The target is a bacterial peptidase M15A C-terminal domain-containing protein.

Target sequence: MTMREFYKPKHFLTRELVDKETFATFGESALMFFDVRLLKTIDGIREHFNKPITINNWHVGGPYDSRGLRRPADKTGADYSQHRFGRAVDFNVREMSADEVRKYIIAHQNEFPFNEICAMELDVSWVHIDFRNISHNGIYLFKG

Starting nanobody, numbered sequentially along the chain: EVQLVESGGGLVQAGGSLRLSCVASGIPVEDHQMAWYRQPPGNERDWVATIFDDFIAYADSVKGRFTVSRDNAKNTLYLQMNSLEPEDTATYYCWDQNNRIWGQGTLVTVSS

Co-folded model of the target and the binder:
Amino acid sequence: MTMREFYKPKHFLTRELVDKETFATFGESALMFFDVRLLKTIDGIREHFNKPITINNWHVGGPYDSRGLRRPADKTGADYSQHRFGRAVDFNVREMSADEVRKYIIAHQNEFPFNEICAMELDVSWVHIDFRNISHNGIYLFKG
Amino acid sequence: EVQLVESGGGLVQAGGSLRLSCVASGIPVEDHQMAWYRQPPGNERDWVATIFDDFIAYADSVKGRFTVSRDNAKNTLYLQMNSLEPEDTATYYCWDQNNRIWGQGTLVTVSS
Repeated sequence: MTMREFYKPKHFLTRELVDKETFATFGESALMFFDVRLLKTIDGIREHFNKPITINNWHVGGPYDSRGLRRPADKTGADYSQHRFGRAVDFNVREMSADEVRKYIIAHQNEFPFNEICAMELDVSWVHIDFRNISHNGIYLFKG
Repeated sequence: EVQLVESGGGLVQAGGSLRLSCVASGIPVEDHQMAWYRQPPGNERDWVATIFDDFIAYADSVKGRFTVSRDNAKNTLYLQMNSLEPEDTATYYCWDQNNRIWGQGTLVTVSS
């Protein structure tokens, strides 16, 4: 049996990527529930923009707990959301609008750290990226 | 059957302008994620511009010079190319992301 590989982000705590209950249950092991492309990509995005990025913030009293991995009981979003499979993340980059970040991602979609992103949501105040089916010729755009 | 047919290519002097057209059949371009790509001689296809509903984005190399648009009544995607440079020489392709279909391409040659 091959051991499951996981990547430990350099710029994000596991608490920022999962909800309170998941972290209490699995701790750092919760990273094993994520597609490694997601973890490497969000870390690379943080390095690229060199600005604070907000995912979850429940651990510091903030309102966000569903921007990373979502448990089966979580009512947020669609039943088959990529968040439930560890393949989606929602985030904001400080001092940039979600639309500015989305346009930047599209313009640089063939370059690290953006080159493995499969889909991106439009018309929301955050940036949603996910790693669903691989597109041969660009990032799939959708509206919620 | 989905088909995309590009036209409007040709020979143009540096600094000039061209408008490319991509006439679609079998899909409504207004509902699809559409893009322009270009393939310089001896190179891979490079992304140029994307349009989906009111979302529009451009490659850095063409920003400010190229404009993508569509005419929904004619089911046609356009690429307006201004201030053309010899480096813009390429075969230009229309792309339907939803169906993953390319057009046949139209050649643009920019002379110095």

All structures and binding effects described here are predicted by computation, not measured in a laboratory.

## Trial 1: Positions 33 and 100

The binder's glutamine 33 changes to isoleucine and arginine 100 to leucine. Of the two designs, the starting one is predicted to be the far better binder, and it remains the working design.

Gln33, in CDR1, hydrogen bonds to the target's backbone at Ile139 and Leu141 and rests against Leu141. Arg100, in CDR3, lies against the target's His136. The variant has no reliable modelled pose, but isoleucine has no side-chain amide to make those bonds, which may contribute.

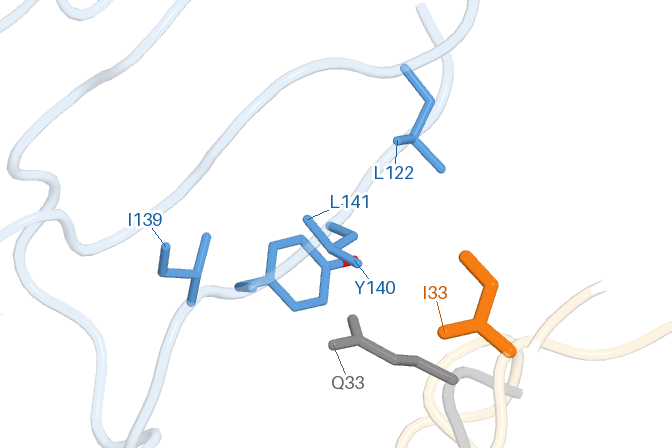
Glutamine 33 to isoleucine near the target's Ile139 and Leu141, with the old side chain gray, the new one orange and target residues blue. Each close-up shows one of several predicted models, with close polar atoms joined by dashes; the text goes by what most predictions agree on, which may be fewer bonds.

## Trial 2: Positions 55, 58 and 97

Phenylalanine 55 becomes tyrosine, tyrosine 58 tryptophan and glutamine 97 aspartate. These swaps raise a flag for a large predicted loss of affinity and are dropped.

Phe55, in CDR2, sits among the target's Lys103, Ile106, Leu122 and Leu141, a largely nonpolar setting that may not suit an added hydroxyl. Tyr58 only grazes the target's Ala107, and Gln97 hydrogen bonds to its Ser135. The variant cannot be placed with confidence, and no one swap can be blamed.

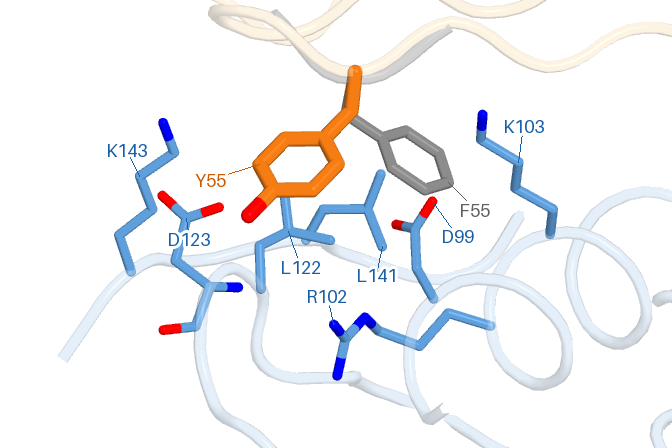
Phenylalanine 55 to tyrosine, overlaid on the earlier pose, near the target's Lys103, Leu122 and Leu141.

## Trial 3: Positions 50 and 55

Threonine 50 becomes glutamine and phenylalanine 55 tyrosine. The computed effect is strongly unfavorable for binding, so neither is kept.

Thr50 makes only glancing contact with the target's Leu141, and the longer glutamine might crowd that spot. Again no dependable pose emerges. Tyr55 is common to this trial and the previous one, which casts suspicion on its hydroxyl without isolating it.

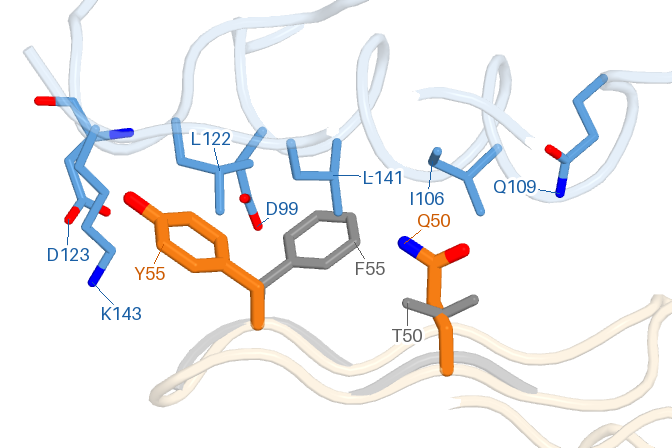
Phenylalanine 55 to tyrosine and threonine 50 to glutamine, overlaid on the earlier pose, near the target's Ile106, Leu122 and Leu141.

## Trial 4: Positions 55 and 97

Phenylalanine 55 and glutamine 97 both become methionine. Predicted binding worsens greatly, and the working design stands.

The variant's placement is uncertain. Methionine is nonpolar but lacks the broad, rigid face of a ring, so shape may matter at position 55 as well as hydrophobicity. Met97 is also a poor substitute for an amide in hydrogen bonding to the target's Ser135.

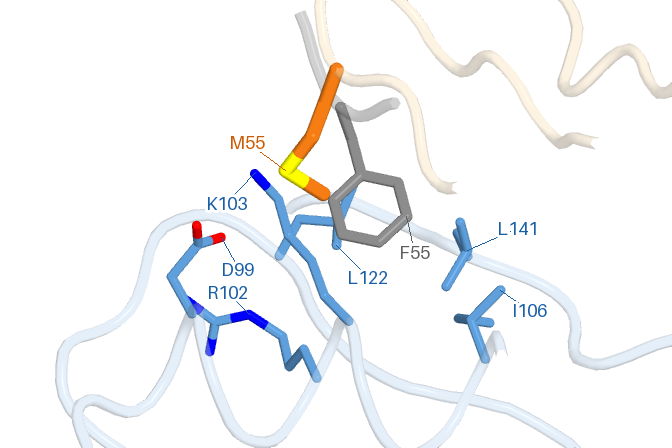
Phenylalanine 55 to methionine, overlaid on the earlier pose, near the target's Ile106, Leu122 and Leu141.

## Trial 5: Positions 57 and 97

Alanine 57 becomes valine and glutamine 97 histidine. Of the two designs, the variant is predicted to bind better, and it becomes the working design.

Ala57 touches only the target's Ile106, whereas valine's two extra methyl groups extend the contact to Lys103 and Ala107 on the same helix. His97 trades the bond to Ser135 for one to the backbone of the target's Asn137 and lies against Gly138 and Tyr140. Elsewhere, the binder's Gln33 gains contact with Tyr140 and its Phe52 with Lys143, while its Asp60 loses a hydrogen bond to His108. Broader packing plausibly explains the gain, though either swap could be responsible.

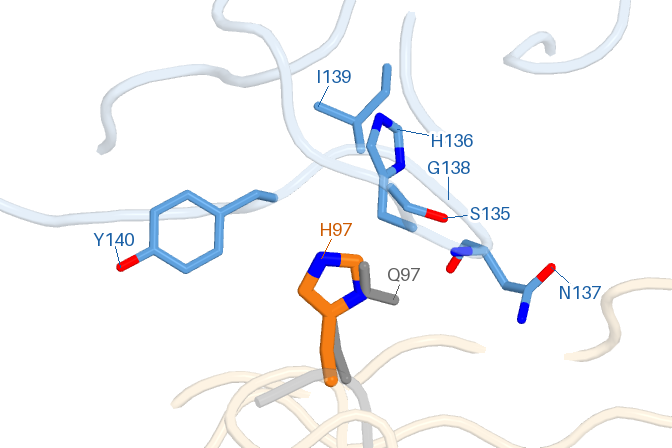
Glutamine 97 to histidine beside the target's Asn137, Gly138 and Tyr140.

## Trial 6: Positions 55, 95 and 100

Phenylalanine 55 becomes glutamate, while tryptophan 95 and arginine 100 both become glutamine. The prediction flags a large loss of affinity, and the swaps are discarded.

Phe55 by now also touches the target's Arg102. Trp95, in CDR3, covers the target's Asn137, and Arg100 just brushes Ser135. The variant yields no trustworthy pose. Although Arg102 and Lys103 are positive, a carboxylate at 55 would also face Ile106 and two leucines, probably a costly exchange. Losing the tryptophan ring may add to the cost.

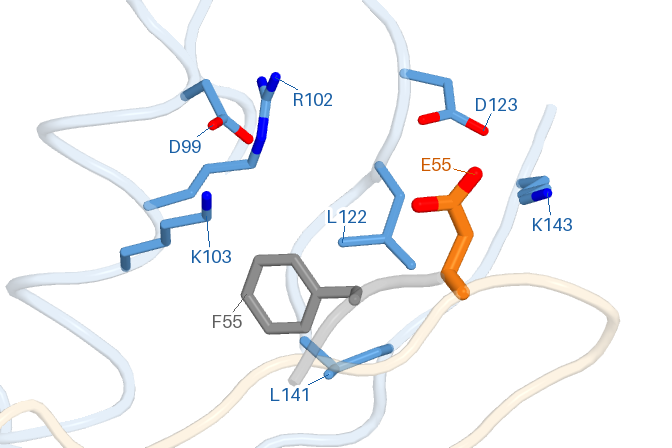
Phenylalanine 55 to glutamate near the target's Arg102, Lys103, Leu122 and Leu141.

## Trial 7: Positions 52 and 97

Phenylalanine 52 becomes leucine and histidine 97 returns to glutamine. The modelled effect is favorable for binding, and both swaps enter the working design.

Leu52, in CDR2, keeps the ring's contacts with the target's Leu122 and Leu141 but gives up Phe142 and Lys143. Gln97 keeps the backbone bond to Asn137 and the contact with Tyr140, and adds a backbone bond to Gly138. The binder's Tyr37 shifts its hydrogen bond from the backbone of Asn137 to the side chain, while its Gln33 and Asp53 lose packing on Tyr140 and Lys143, respectively. Better hydrogen bonding along this target loop may outweigh the lost packing.

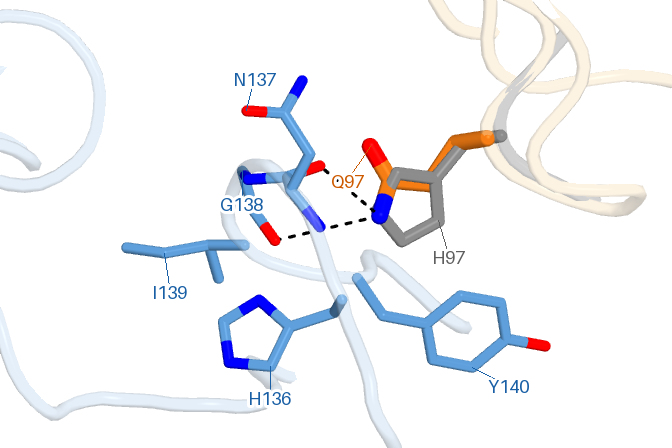
Histidine 97 to glutamine beside the target's Asn137, Gly138 and Tyr140.

## Trial 8: Positions 29 and 57

Valine 29 becomes leucine and valine 57 returns to alanine. Computed binding worsens sharply, so both valines stay.

Position 29, in CDR1, has no lasting contact with the target in either form. Ala57 retains the target's Ile106 but no longer reaches Lys103 or Ala107. This reversal of the packing gained in trial 5 is the likelier cause, although an indirect effect of Leu29 is possible.

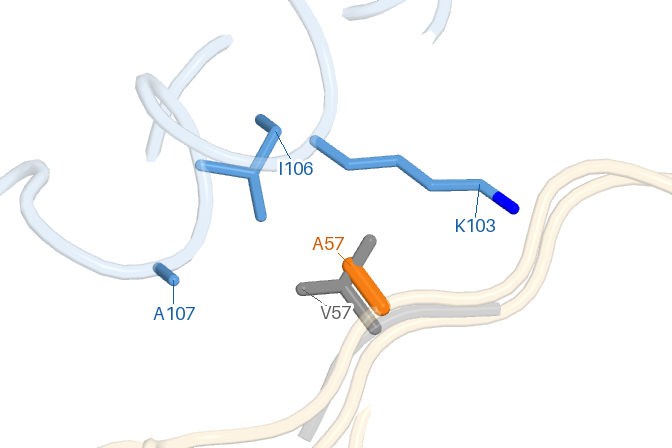
Valine 57 to alanine facing the target's Lys103, Ile106 and Ala107.

## Trial 9: Positions 53 and 95

Aspartate 53 becomes glutamate and tryptophan 95 phenylalanine. Between the working design and this variant, the expected better binder is the working design, by a wide margin.

Glu53 preserves the salt bridge to the target's Lys143, and Phe95 still lies against its Asn137. However, the binder's Tyr37 loses its hydrogen bond to Asn137, and Gln97 loses its bond to the Gly138 backbone. The larger tryptophan ring may help hold this loop where neighboring residues can bond to it.

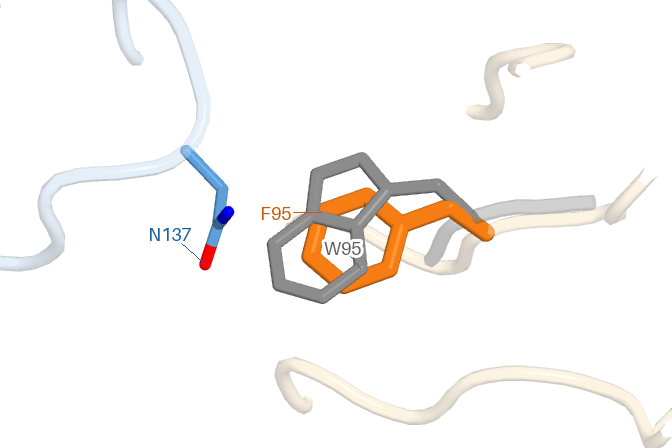
Tryptophan 95 to phenylalanine beside the target's Asn137.

## Trial 10: Positions 52 and 53

Leucine 52 becomes isoleucine and aspartate 53 glutamate. The pair is flagged for a steep drop in predicted affinity and is set aside.

Isoleucine branches closer to the backbone than leucine does, and here it touches the target's Leu122 but misses Leu141. Glu53 again keeps the salt bridge to Lys143. The lost nonpolar contact is a reasonable explanation, but glutamate appears in both this trial and the previous one, so its extra length may carry a cost that the contacts do not reveal.

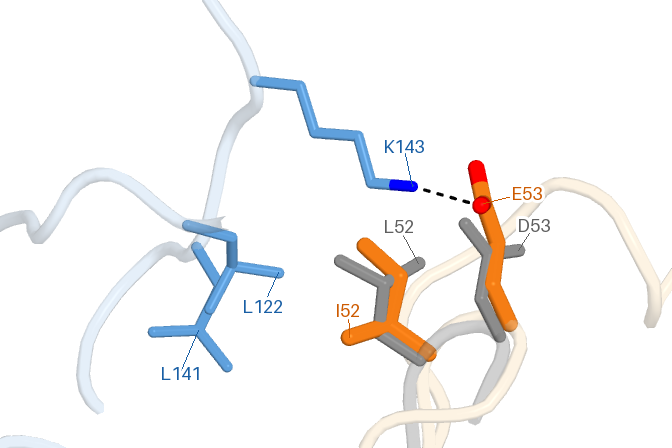
Leucine 52 to isoleucine and aspartate 53 to glutamate near the target's Leu122, Leu141 and Lys143.

## Trial 11: Positions 29, 52 and 100

Valine 29 becomes leucine, leucine 52 returns to phenylalanine and arginine 100 becomes lysine. The predicted effect on binding is favorable, and the working design takes all three.

Phe52 holds the target's Leu122 and Leu141 and recovers Phe142 and Lys143. Lys100 only skims Ser135 and His136, giving up a hydrogen bond that arginine was making to the Ser135 backbone. Leu29 still makes no stable target contact. The ring's wider coverage is the most visible reason for the gain, though it is not isolated. This result also suggests that Gln97 drove the gain in trial 7, and Ala57 the loss in trial 8.

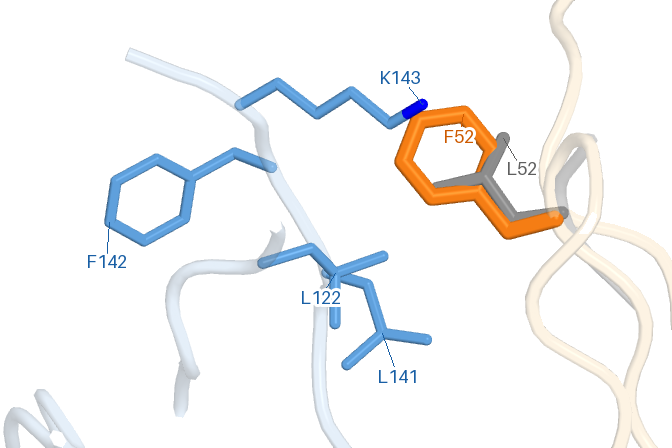
Leucine 52 to phenylalanine among the target's Leu122, Leu141, Phe142 and Lys143.

## Trial 12: Positions 33, 53 and 100

Glutamine 33 and aspartate 53 both become tyrosine, and lysine 100 becomes glutamine. Modelled binding worsens severely, and none is retained.

No convincing pose is found. Tyr33 is unlikely to reproduce the amide's bonds to the target backbone, and uncharged Tyr53 cannot form the salt bridge to Lys143. Lys100 has little contact to lose, making the other two swaps stronger suspects.

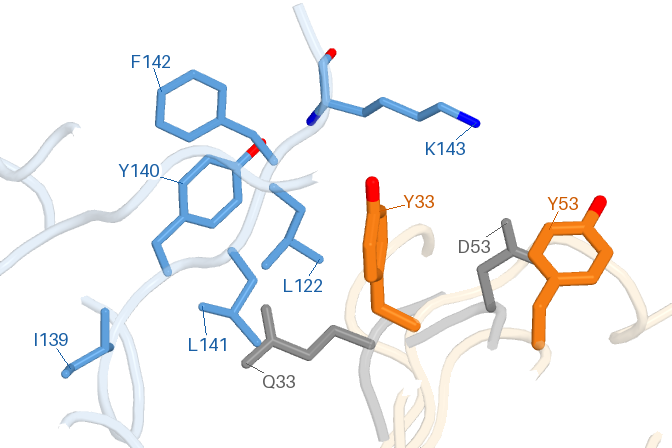
Glutamine 33 and aspartate 53, each to tyrosine, near the target's Ile139, Leu141 and Lys143.

## Trial 13: Positions 33 and 57

Glutamine 33 becomes serine and valine 57 aspartate. Of the two designs, the working design is predicted to bind far better and is kept.

The variant's position on the target is unresolved. Serine can hydrogen bond but is probably too short to bridge the backbone of the target's Ile139 and Leu141. Asp57 would put a charge against nonpolar Ile106 and Ala107, which nearby Lys103 may not offset.

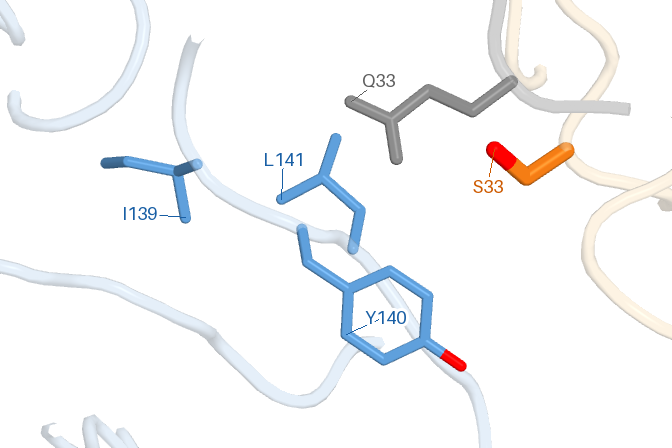
Glutamine 33 to serine beside the target's Ile139, Tyr140 and Leu141.

## Trial 14: Positions 58, 95 and 97

Tyrosine 58 becomes isoleucine, tryptophan 95 serine and glutamine 97 histidine. Here the flag is for a predicted loss of affinity, milder than the earlier ones, and the working design is unchanged.

Ile58 loses a marginal contact with the target's Ala107. Ser95 no longer reaches Asn137, and the binder's Tyr37 loses its bond to that residue, as it did alongside Phe95. His97 keeps the Asn137 backbone bond and touches Tyr140. Losing tryptophan is a plausible cause, but the contacts do not explain why this variant fares less badly than the one in trial 9.

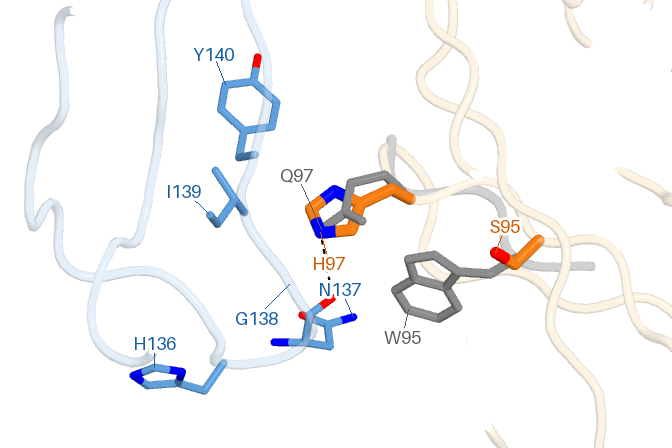
Glutamine 97 to histidine and tryptophan 95 to serine near the target's Asn137 and Tyr140.

## Trial 15: Positions 33 and 56

Glutamine 33 becomes tryptophan and isoleucine 56 leucine. The expected effect is highly unfavorable for binding, and both swaps are rejected.

Ile56 has only slight contact with the target's Lys103, whereas Trp33 puts a bulky ring in place of the amide that bonds to Ile139 and Leu141. With no credible pose, the cause remains an inference, but every variant lacking Gln33 shares this outcome.

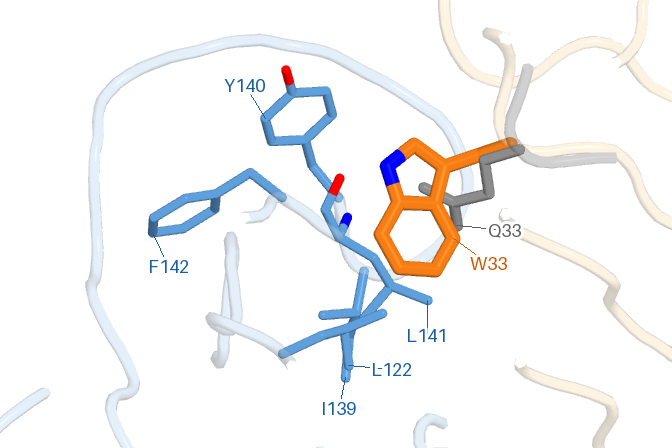
Glutamine 33 to tryptophan, overlaid on the earlier pose, near the target's Ile139, Tyr140 and Leu141.

## The final design

The best design overall comes from trial 11. It has a confidently modelled interface and is predicted to bind far better than the start, from which it differs by Leu29, Val57 and Lys100.

Final sequence: EVQLVESGGGLVQAGGSLRLSCVASGIPLEDHQMAWYRQPPGNERDWVATIFDDFIVYADSVKGRFTVSRDNAKNTLYLQMNSLEPEDTATYYCWDQNNKIWGQGTLVTVSS

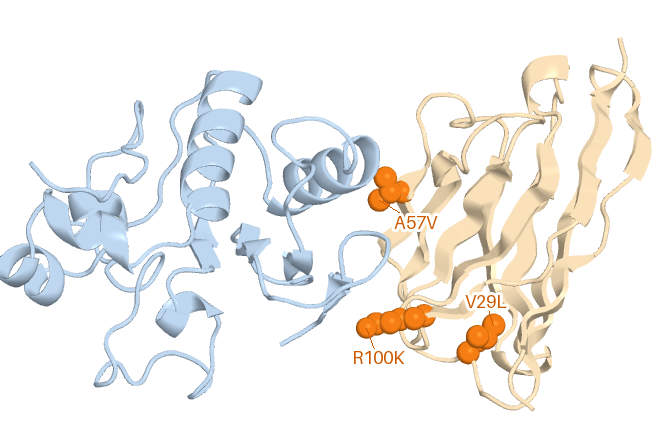
The whole final complex, with the target pale blue, the binder pale orange and the side chains that differ from the start as orange spheres.

## What this target wants

The predictions favor nonpolar cover for the target's Leu122, Leu141 and the helix bearing Lys103, Ile106 and Ala107. On the binder, that means phenylalanine at 55, valine at 57 and phenylalanine at 52, where leucine also serves. The framework's Trp47 adds to the helix contact.

Along the target's Asn137 to Leu141, the predictions favor side chains that bond to the backbone: glutamine at binder position 33, and glutamine or perhaps histidine at 97. The binder's Trp95 and Trp102 lie against Asn137 while Tyr37 hydrogen bonds to it, and Asp53 pairs with the target's Lys143. The binder's Asp54 sits near the like-charged target Asp123, but no trial tests changing it.

Because swaps always come in groups, the cautions are inferences. The predictions argue against replacing Gln33 or Phe55, shrinking Trp95, putting alanine or aspartate at 57, using isoleucine at 52, and lengthening or neutralizing Asp53.